# Reading mutations in a minibinder for a cyclic nucleotide-binding domain-containing protein

The target is a cyclic nucleotide-binding domain-containing protein.

Target sequence: MSIEDDVALLARVPTLRLLGEQALRMLAIGSEQRDFARGDVMFNAGEPADAGYVVQRGSFQITMEDGGFHETVARPGDLIGELALVMPMRRPSTAVALEYSSAVRIARSLFQRVLESDPVAARRLRDEFAARTSQVAHDIIMVGSKLSS

Starting binder sequence: PTKEELKKIQKALLDFQKFALKDINSILDEYEANGKDPEIAIKLYATAIIYLDALEAGKKAFIEEVNKLN

The two are predicted to dock like this:
């Protein structure tokens, strides 16, 4: 897989996309590809987390330890463990490959170095946050209009 | 939940969105006022993710409950 293909994959993640092309290239260069057979465990709930994973191929089942009955499926372009990129934490979930799969592993230390190297990334992130939360508010208002008689 | 309860939830979600954006803007201001300290940039990203996740979850739950009434 070329660096350009990895950059394109990372750009599919909305929050990573706004870091800018230089930052995404740095992430792609410093990240590690991981392959998984069906049933392989990416991580177990309760484990120390030091990385996030962007699904490249296949799919992973995400099962929350405390969430009870909620299970979700992560697919290509989804980022698993996003908070682990920015803070020490334990995995709140178990991730298991549903089929032959691959993912790009981004270590927290790599992510932190990339943020340190790109002084405009903070403003870009604020702008994306504002745009996304404005859309959330619009959606709530539109649906909520059904409550008015 | 009743229509009236959903209206209160809607207001709470919209108030939270305004609070979250204000907080994020304040952290960006701190970042720029402190020589673009990378620790503040990391705080900004972490805070934004937490607020976005909460807002998206609240929106999803709100839409589901409103759809049950219709």
């Amino acid at each position: 897989m070329s660096i350009e293909d990895d950059v394109a994959l990372l750009a599919r993640v909305p929050t990573l996309r706004l870091l800018g092309e230089q930052a995404l290239r740095m992430l792609a260069i410093g990240s590690e590809q991981r392959d998984f057979a069906r049933g392989d465990v990416m991580f177990n709930a309760g484990e120390p987390a030091d990385a996030g994973y962007v699904v490249q191929r296949g799919s992973f089942q995400i099962t929350m330890e405390d969430g009870g009955f909620h299970e979700t499926v992560a697919r290509p372009g989804d980022l698993i463990g996003e908070l682990a990129l920015v803070m020490p934490m334990r995995r709140p979930s178990t991730a298991v490959a549903l089929e032959y799969s691959s993912a790009v592993r981004i270590a927290r230390s790599l992510f932190q170095r990339v943020l340190e190297s790109d002084p405009v990334a903070a403003r870009r992130l604020r702008d994306e946050f504002a745009a996304r939360t404005s859309q959330v508010a619009h959606d709530i208002i539109m649906v909520g209009s059904k409550l008015s008689s | 939940p009743t229509k009236e309860e959903l209206k209160k939830i809607q207001k709470a979600l919209l108030d939270f969105q305004k609070f979250a954006l204000k907080d994020i803007n304040s952290i960006l201001d701190e970042y720029e006022a402190n020589g673009k300290d990378p620790e503040i940039a990391i705080k900004l990203y972490a805070t934004a993710i937490i607020y976005l996740d909460a807002l998206e979850a609240g929106k999803k739950a709100f839409i589901e409950e409103v759809n049950k009434l219709n």

Every structure here is modelled, and every binding outcome is a prediction drawn from it rather than a measurement.

## Step 1: A20F + P38H

What do A20F in binder helix 1 and P38H in helix 2 do together? They are predicted to boost binding, and this becomes the running best. Position 20 still meets target F129, and 38 still meets target E116. A phenyl ring plausibly covers F129 better than a methyl group, though this step cannot divide the credit.

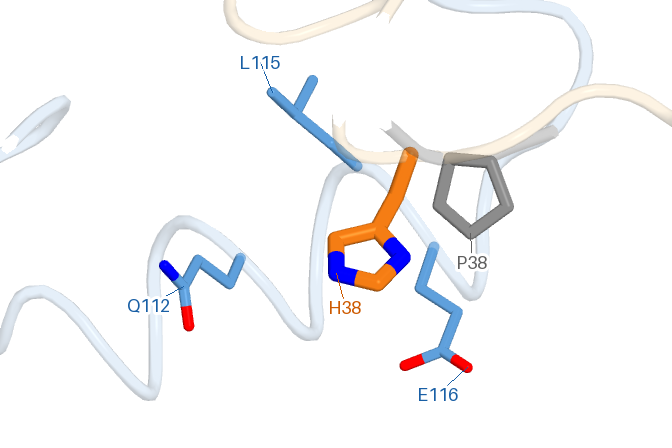
P38H near target Q112, L115 and E116, with the old side chain gray, the new one orange and target residues blue. These views use one predicted model apiece and draw its polar contacts as dashes; the text follows the consensus of the predictions, so the two can differ.

## Step 2: Q17H + L52M

How does Q17H + L52M, one mutation per helix, compare? Predicted binding is about unchanged, so neither is kept. H17 lies against target T133 and A137 as glutamine did, while M52 keeps target F129 and R132 and adds T133.

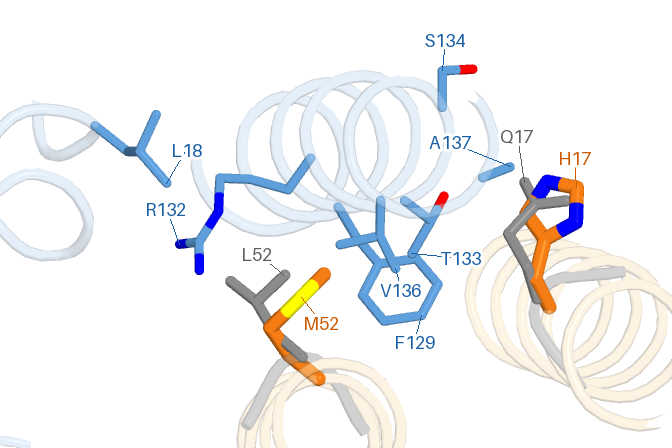
Q17H and L52M near target F129, R132, T133 and A137.

## Step 3: Y45W

What follows from Y45W, a larger ring on helix 2? The design is a better predicted binder and becomes the running best. Tyrosine hydrogen-bonded to target T15. Tryptophan gives up that bonding and target V86, but still touches T15, L19, F111 and L125 and adds L18 and L115. Filling this hydrophobic pocket apparently outweighs the lost polar contacts.

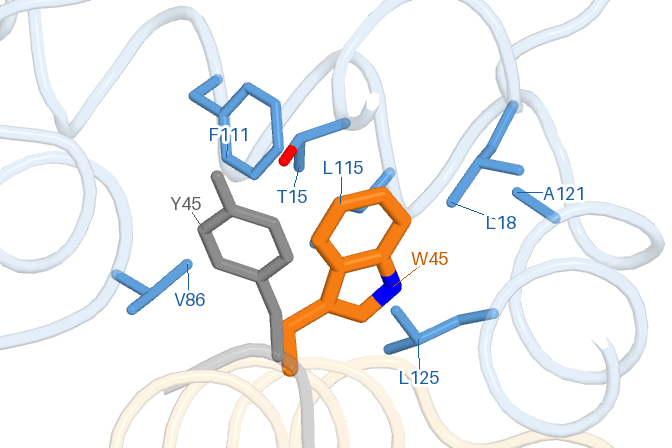
Y45W among target T15, L18, V86, F111, L115 and L125.

## Step 4: I24V

Does removing one carbon with I24V in helix 1 matter? The variant scores about level with the running best, and I24 stays. Valine reaches the same target residues, R126 and F129.

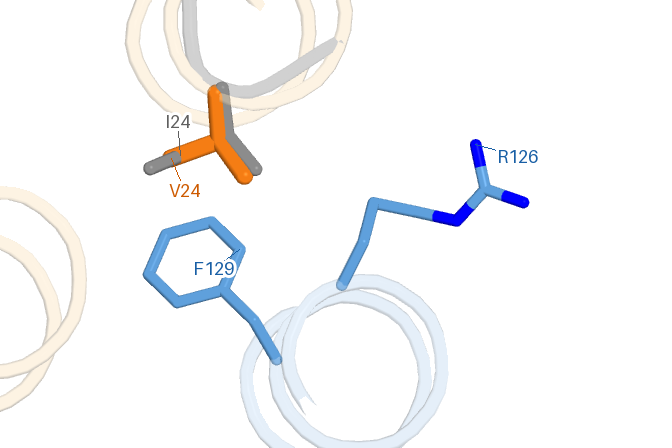
I24V beside target R126 and F129.

## Step 5: Q17F + W45F + A46M

Where does Q17F + W45F + A46M land? It scores far below the running best and is dropped. F17 adds target V136 and I140, and M46 adds target M87, but F45 loses target T15, L18 and L115. An underfilled pocket is a likely cause, although no mutation is isolated.

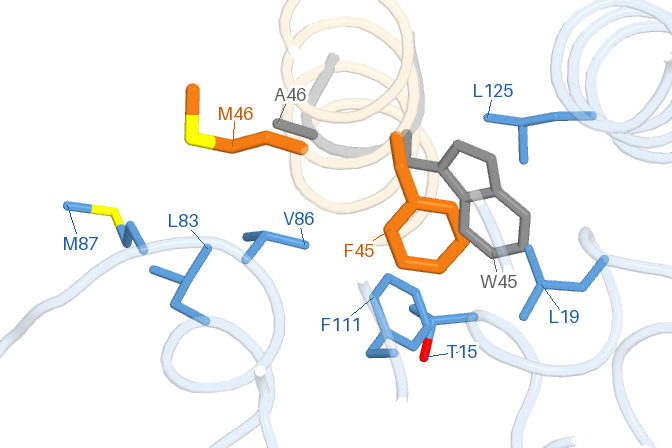
W45F and A46M near target T15, L19, V86, M87, F111 and L125.

## Step 6: F20D + L28P + K59F

What happens with F20D + L28P in helix 1 and K59F in helix 2? Predicted binding is greatly reduced, and all three are discarded. The binder cannot be placed reliably, so only the old contacts offer clues. Aspartate would put a charge beside target F129, proline may distort the helix facing target A122, R123 and R126, and phenylalanine cannot keep the salt bridge to target D139.

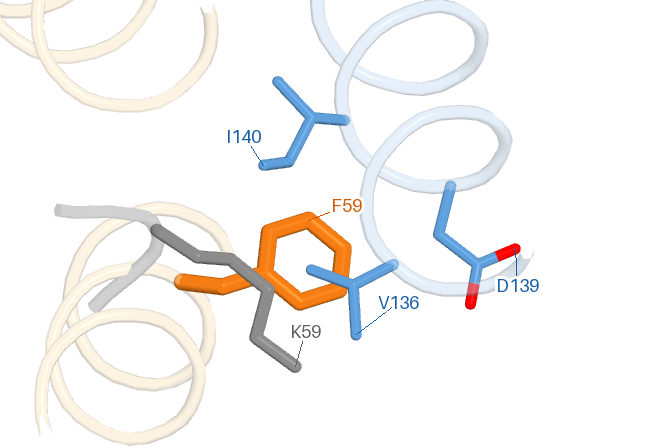
K59F with target V136, D139 and I140.

## Step 7: L28F

How does an aromatic ring fare in L28F? Predicted binding hardly moves, so leucine remains. F28 touches the same target A122, R123 and R126. Elsewhere, binder Y31 loses a hydrogen bond to the target backbone while binder K3 gains one.

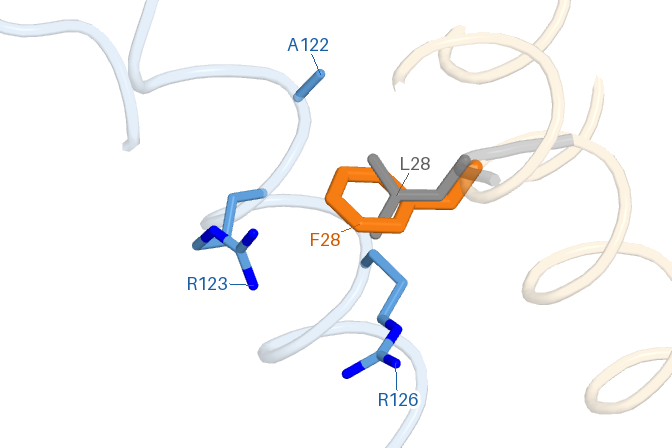
L28F against target A122, R123 and R126.

## Step 8: L14S

What does L14S, a small polar replacement in helix 1, change? It is about as good a predicted binder, and is not adopted. Leucine covered target A137, I140 and I141, whereas serine makes no lasting contact. The contacts do not explain why this costs so little.

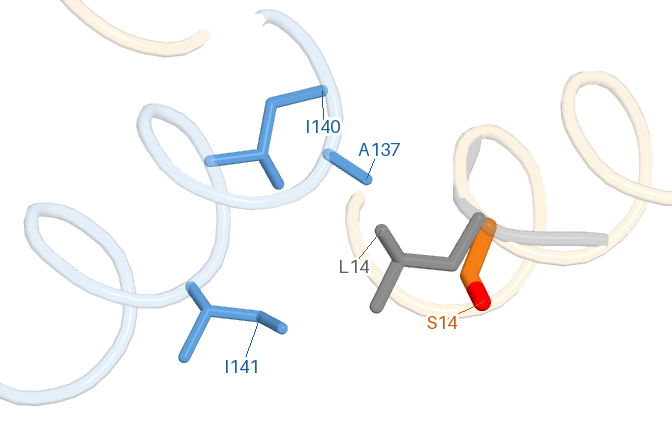
L14S near target A137, I140 and I141.

## Step 9: W45V

What if W45V puts a compact, branched side chain at position 45? This is predicted to diminish binding sharply, so tryptophan stays. Valine retains target F111, L115 and L125 and picks up V86, but misses T15, L18 and L19. The pocket seems to need bulk as well as hydrophobicity.

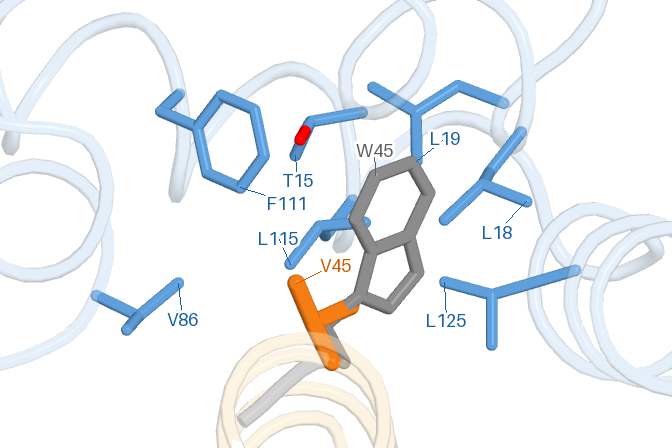
W45V among target T15, L18, L19, V86, F111, L115 and L125.

## Step 10: Y31A + K60H

How do Y31A in helix 1 and K60H in helix 2 affect the design? It becomes a much poorer predicted binder, and neither is kept. Alanine loses tyrosine's hydrogen bond to the backbone of target P119 and its contact with A122. Position 60 has no stable target contact either way, making Y31A the likelier cause.

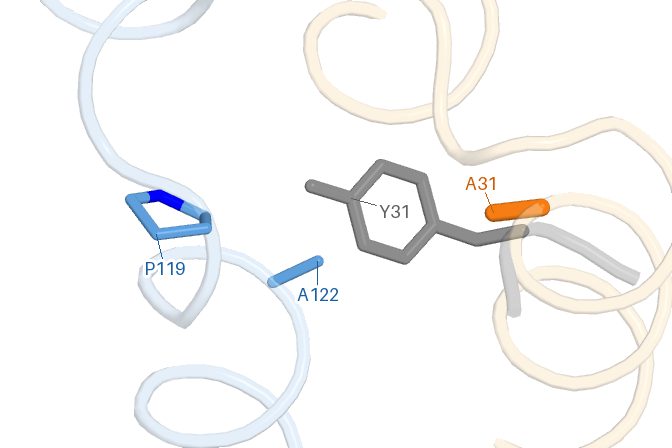
Y31A beside target P119 and A122.

## Step 11: Q10G

What comes of deleting a helix 1 side chain with Q10G? Predicted binding is essentially unchanged, and the running best stands. Glutamine lay against target I140 and hydrogen-bonded to its backbone, while glycine only grazes it. That bond appears dispensable.

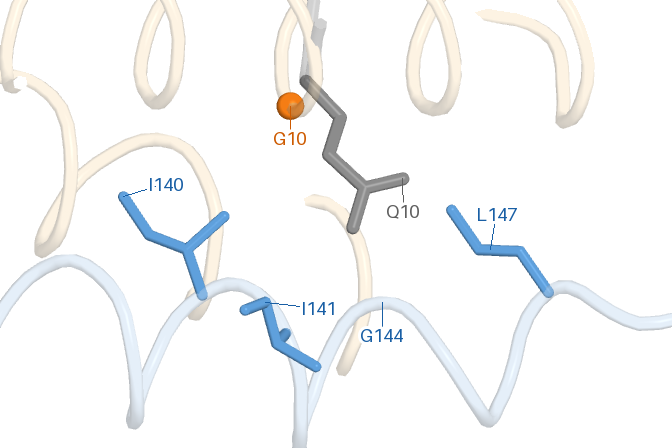
Q10G near target I140, I141, G144 and L147.

## Step 12: W45R

How does the long, charged side chain of W45R perform? It scores far below tryptophan and is set aside. Arginine hydrogen-bonds to the backbone of target L115 and D118 but abandons T15, L18, L19 and F111. Those bonds presumably cannot repay the lost packing and the cost of a charge in oily surroundings.

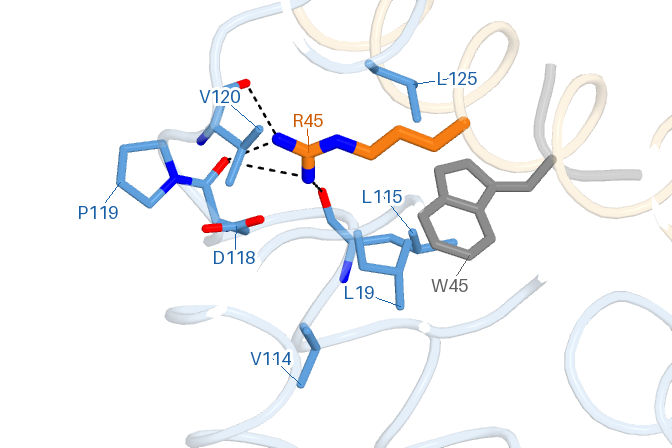
W45R near target L19, L115, D118 and L125.

## Step 13: A46M + I49K + N67W

What does A46M + I49K + N67W do along helix 2? Predicted binding is strongly reduced, so none carries forward. M46 touches target V86 as alanine did, and position 67 loses only a faint contact with target K146. I49 rested on target E82 and L83, whereas lysine merely brushes E82 and F129. Binder F20 and L21 also lose target F129, suggesting a wider disturbance.

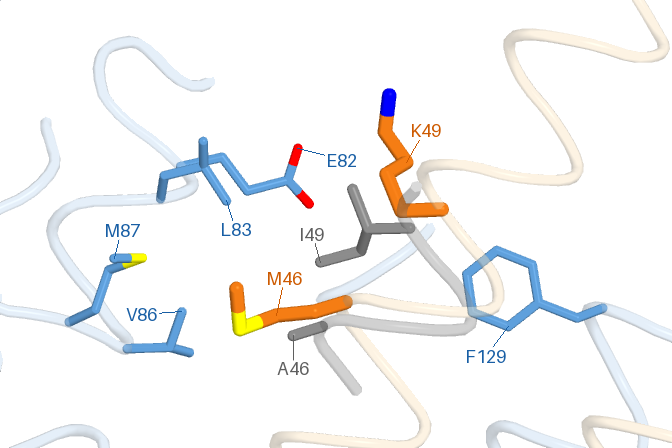
I49K and A46M near target E82, L83, V86, M87 and F129.

## Step 14: Q10F + L55A

What if Q10F adds bulk to helix 1 while L55A trims helix 2? The pair scores roughly even with the running best and is not retained. F10 spreads across target I140, I141 and G144, while A55 leaves target T133 and just skims V136. Gain and loss may cancel, or both may matter little.

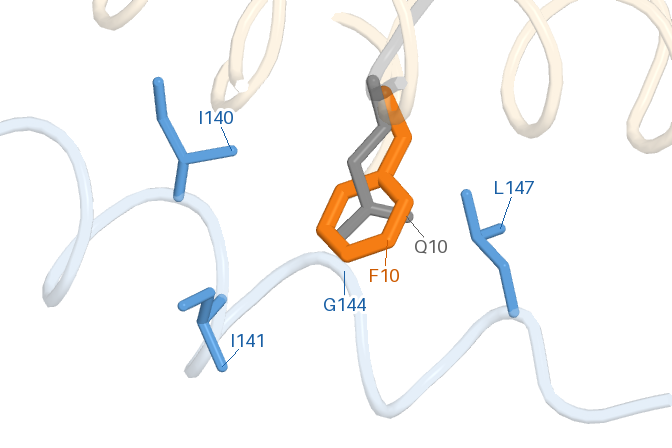
Q10F near target I140, I141, G144 and L147.

## Step 15: Q10M + I63V + N67E

Does Q10M + I63V + N67E, toward the binder's two ends, shift the prediction? Predicted binding stays about the same, as does the running best. M10 touches target I140 and G144 without glutamine's hydrogen bond, V63 keeps target V143, and E67 finds no steady partner. This end of the interface looks tolerant.

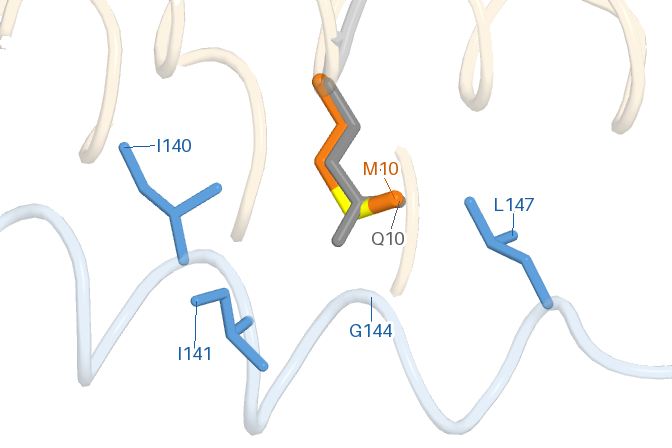
Q10M beside target I140, I141, G144 and L147.

## Step 16: A48I + L52Q

How does A48I + L52Q fare in the middle of helix 2? It makes a poorer predicted binder and is dropped. Position 48 keeps target L125 and F129, and 52 keeps target F129 and R132, so their own contacts explain little. Binder W45 loses target L18, perhaps nudged by the branched isoleucine.

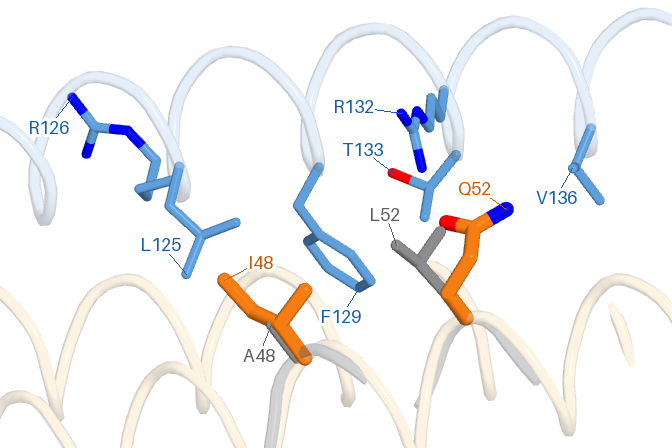
A48I and L52Q near target L125, F129 and R132.

## Step 17: I42V + Y51P + L52I

What is the effect of I42V + Y51P + L52I in helix 2? The trio is predicted to diminish binding greatly, and none is kept. V42 loses target Q112, P51 loses target F129, and I52 keeps leucine's partners. Proline lacks the backbone NH that a helix relies on, making it a plausible but unproven cause.

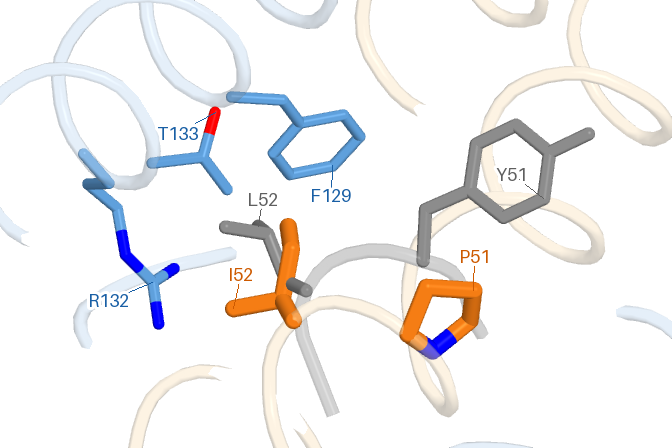
Y51P and L52I near target F129, R132 and T133.

## Step 18: H38P + A48Y + L52R

Where does H38P + A48Y + L52R, all on helix 2, rank? Predicted binding is improved, and all three enter the running best. P38, the starting residue, still meets target E116. Y48 keeps target L125 and F129 and adds packing and a hydrogen bond with E128. R52 leaves target F129 to form a hydrogen bond with T15 and a salt bridge with E82. These polar links probably outweigh its closeness to the positive target R132, though their separate shares are unknown.

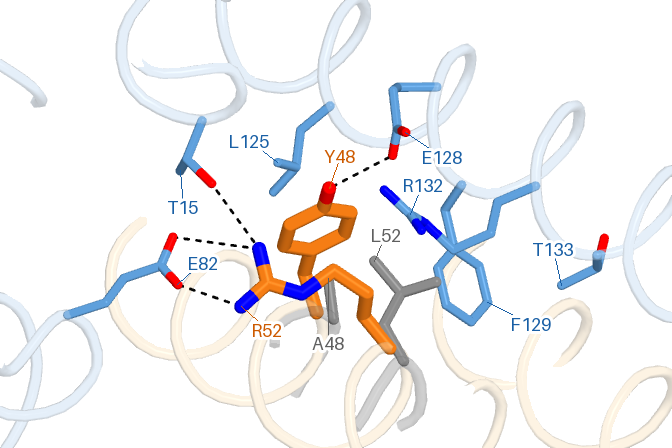
A48Y and L52R among target T15, E82, L125, E128, F129 and R132.

## Step 19: L21Y + Y48M + V66W

What do L21Y in helix 1 and Y48M + V66W in helix 2 yield? The result scores far below the running best and is discarded. Y21 keeps target A130 but loses F129, M48 loses target E128 and its hydrogen bond, and W66 has the same partners as valine. Either loss could contribute.

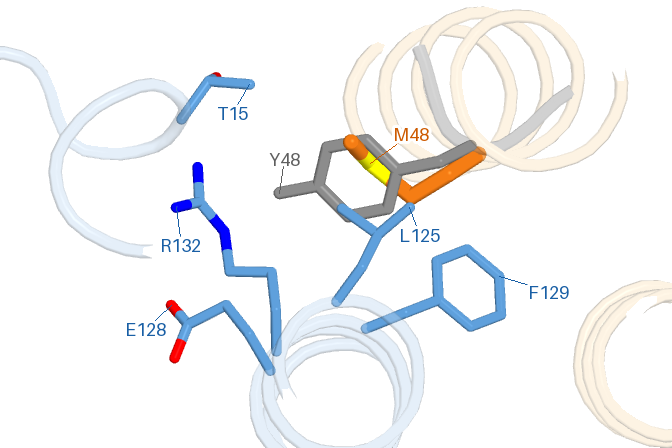
Y48M near target L125, E128 and F129.

## The overall best: A20F + Y45W + A48Y + L52R

The design from step 18 is the overall best, a far better predicted binder than the start, with a confidently modelled interface.

Final sequence: PTKEELKKIQKALLDFQKFFLKDINSILDEYEANGKDPEIAIKLWATYIIYRDALEAGKKAFIEEVNKLN

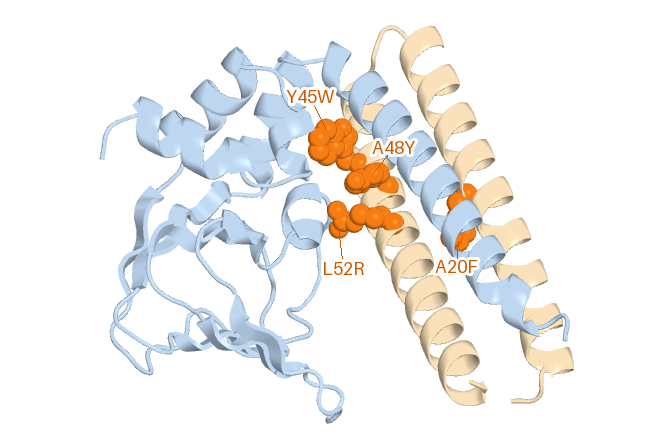
The final complex, with the target pale blue, the binder pale orange and side chains that differ from the start as orange spheres.

## What this target wants

The predictions most clearly favor tryptophan at binder position 45, filling the pocket lined by target T15, L19, F111, L115 and L125. They also favor nonpolar and aromatic cover for target F129, supplied by binder F20, L21, I24, Y48 and Y51.

Around that core, the favored design pairs binder Y48 with target E128, binder R52 with target E82 and T15, and binder Y31 with the backbone of target P119. It also keeps binder I49 against target L83 and binder K59 paired with target D139. Support for these choices, and for the cover on F129, comes from combined mutations and is less certain.

Binder positions 10, 14 and 63 tolerate the replacements tried, as do 24 and 28 with valine and phenylalanine respectively. The predictions argue against a small or charged residue at 45 and, more tentatively, against charges at 20 or 49, shrinking Y31, and proline in the middle of either helix.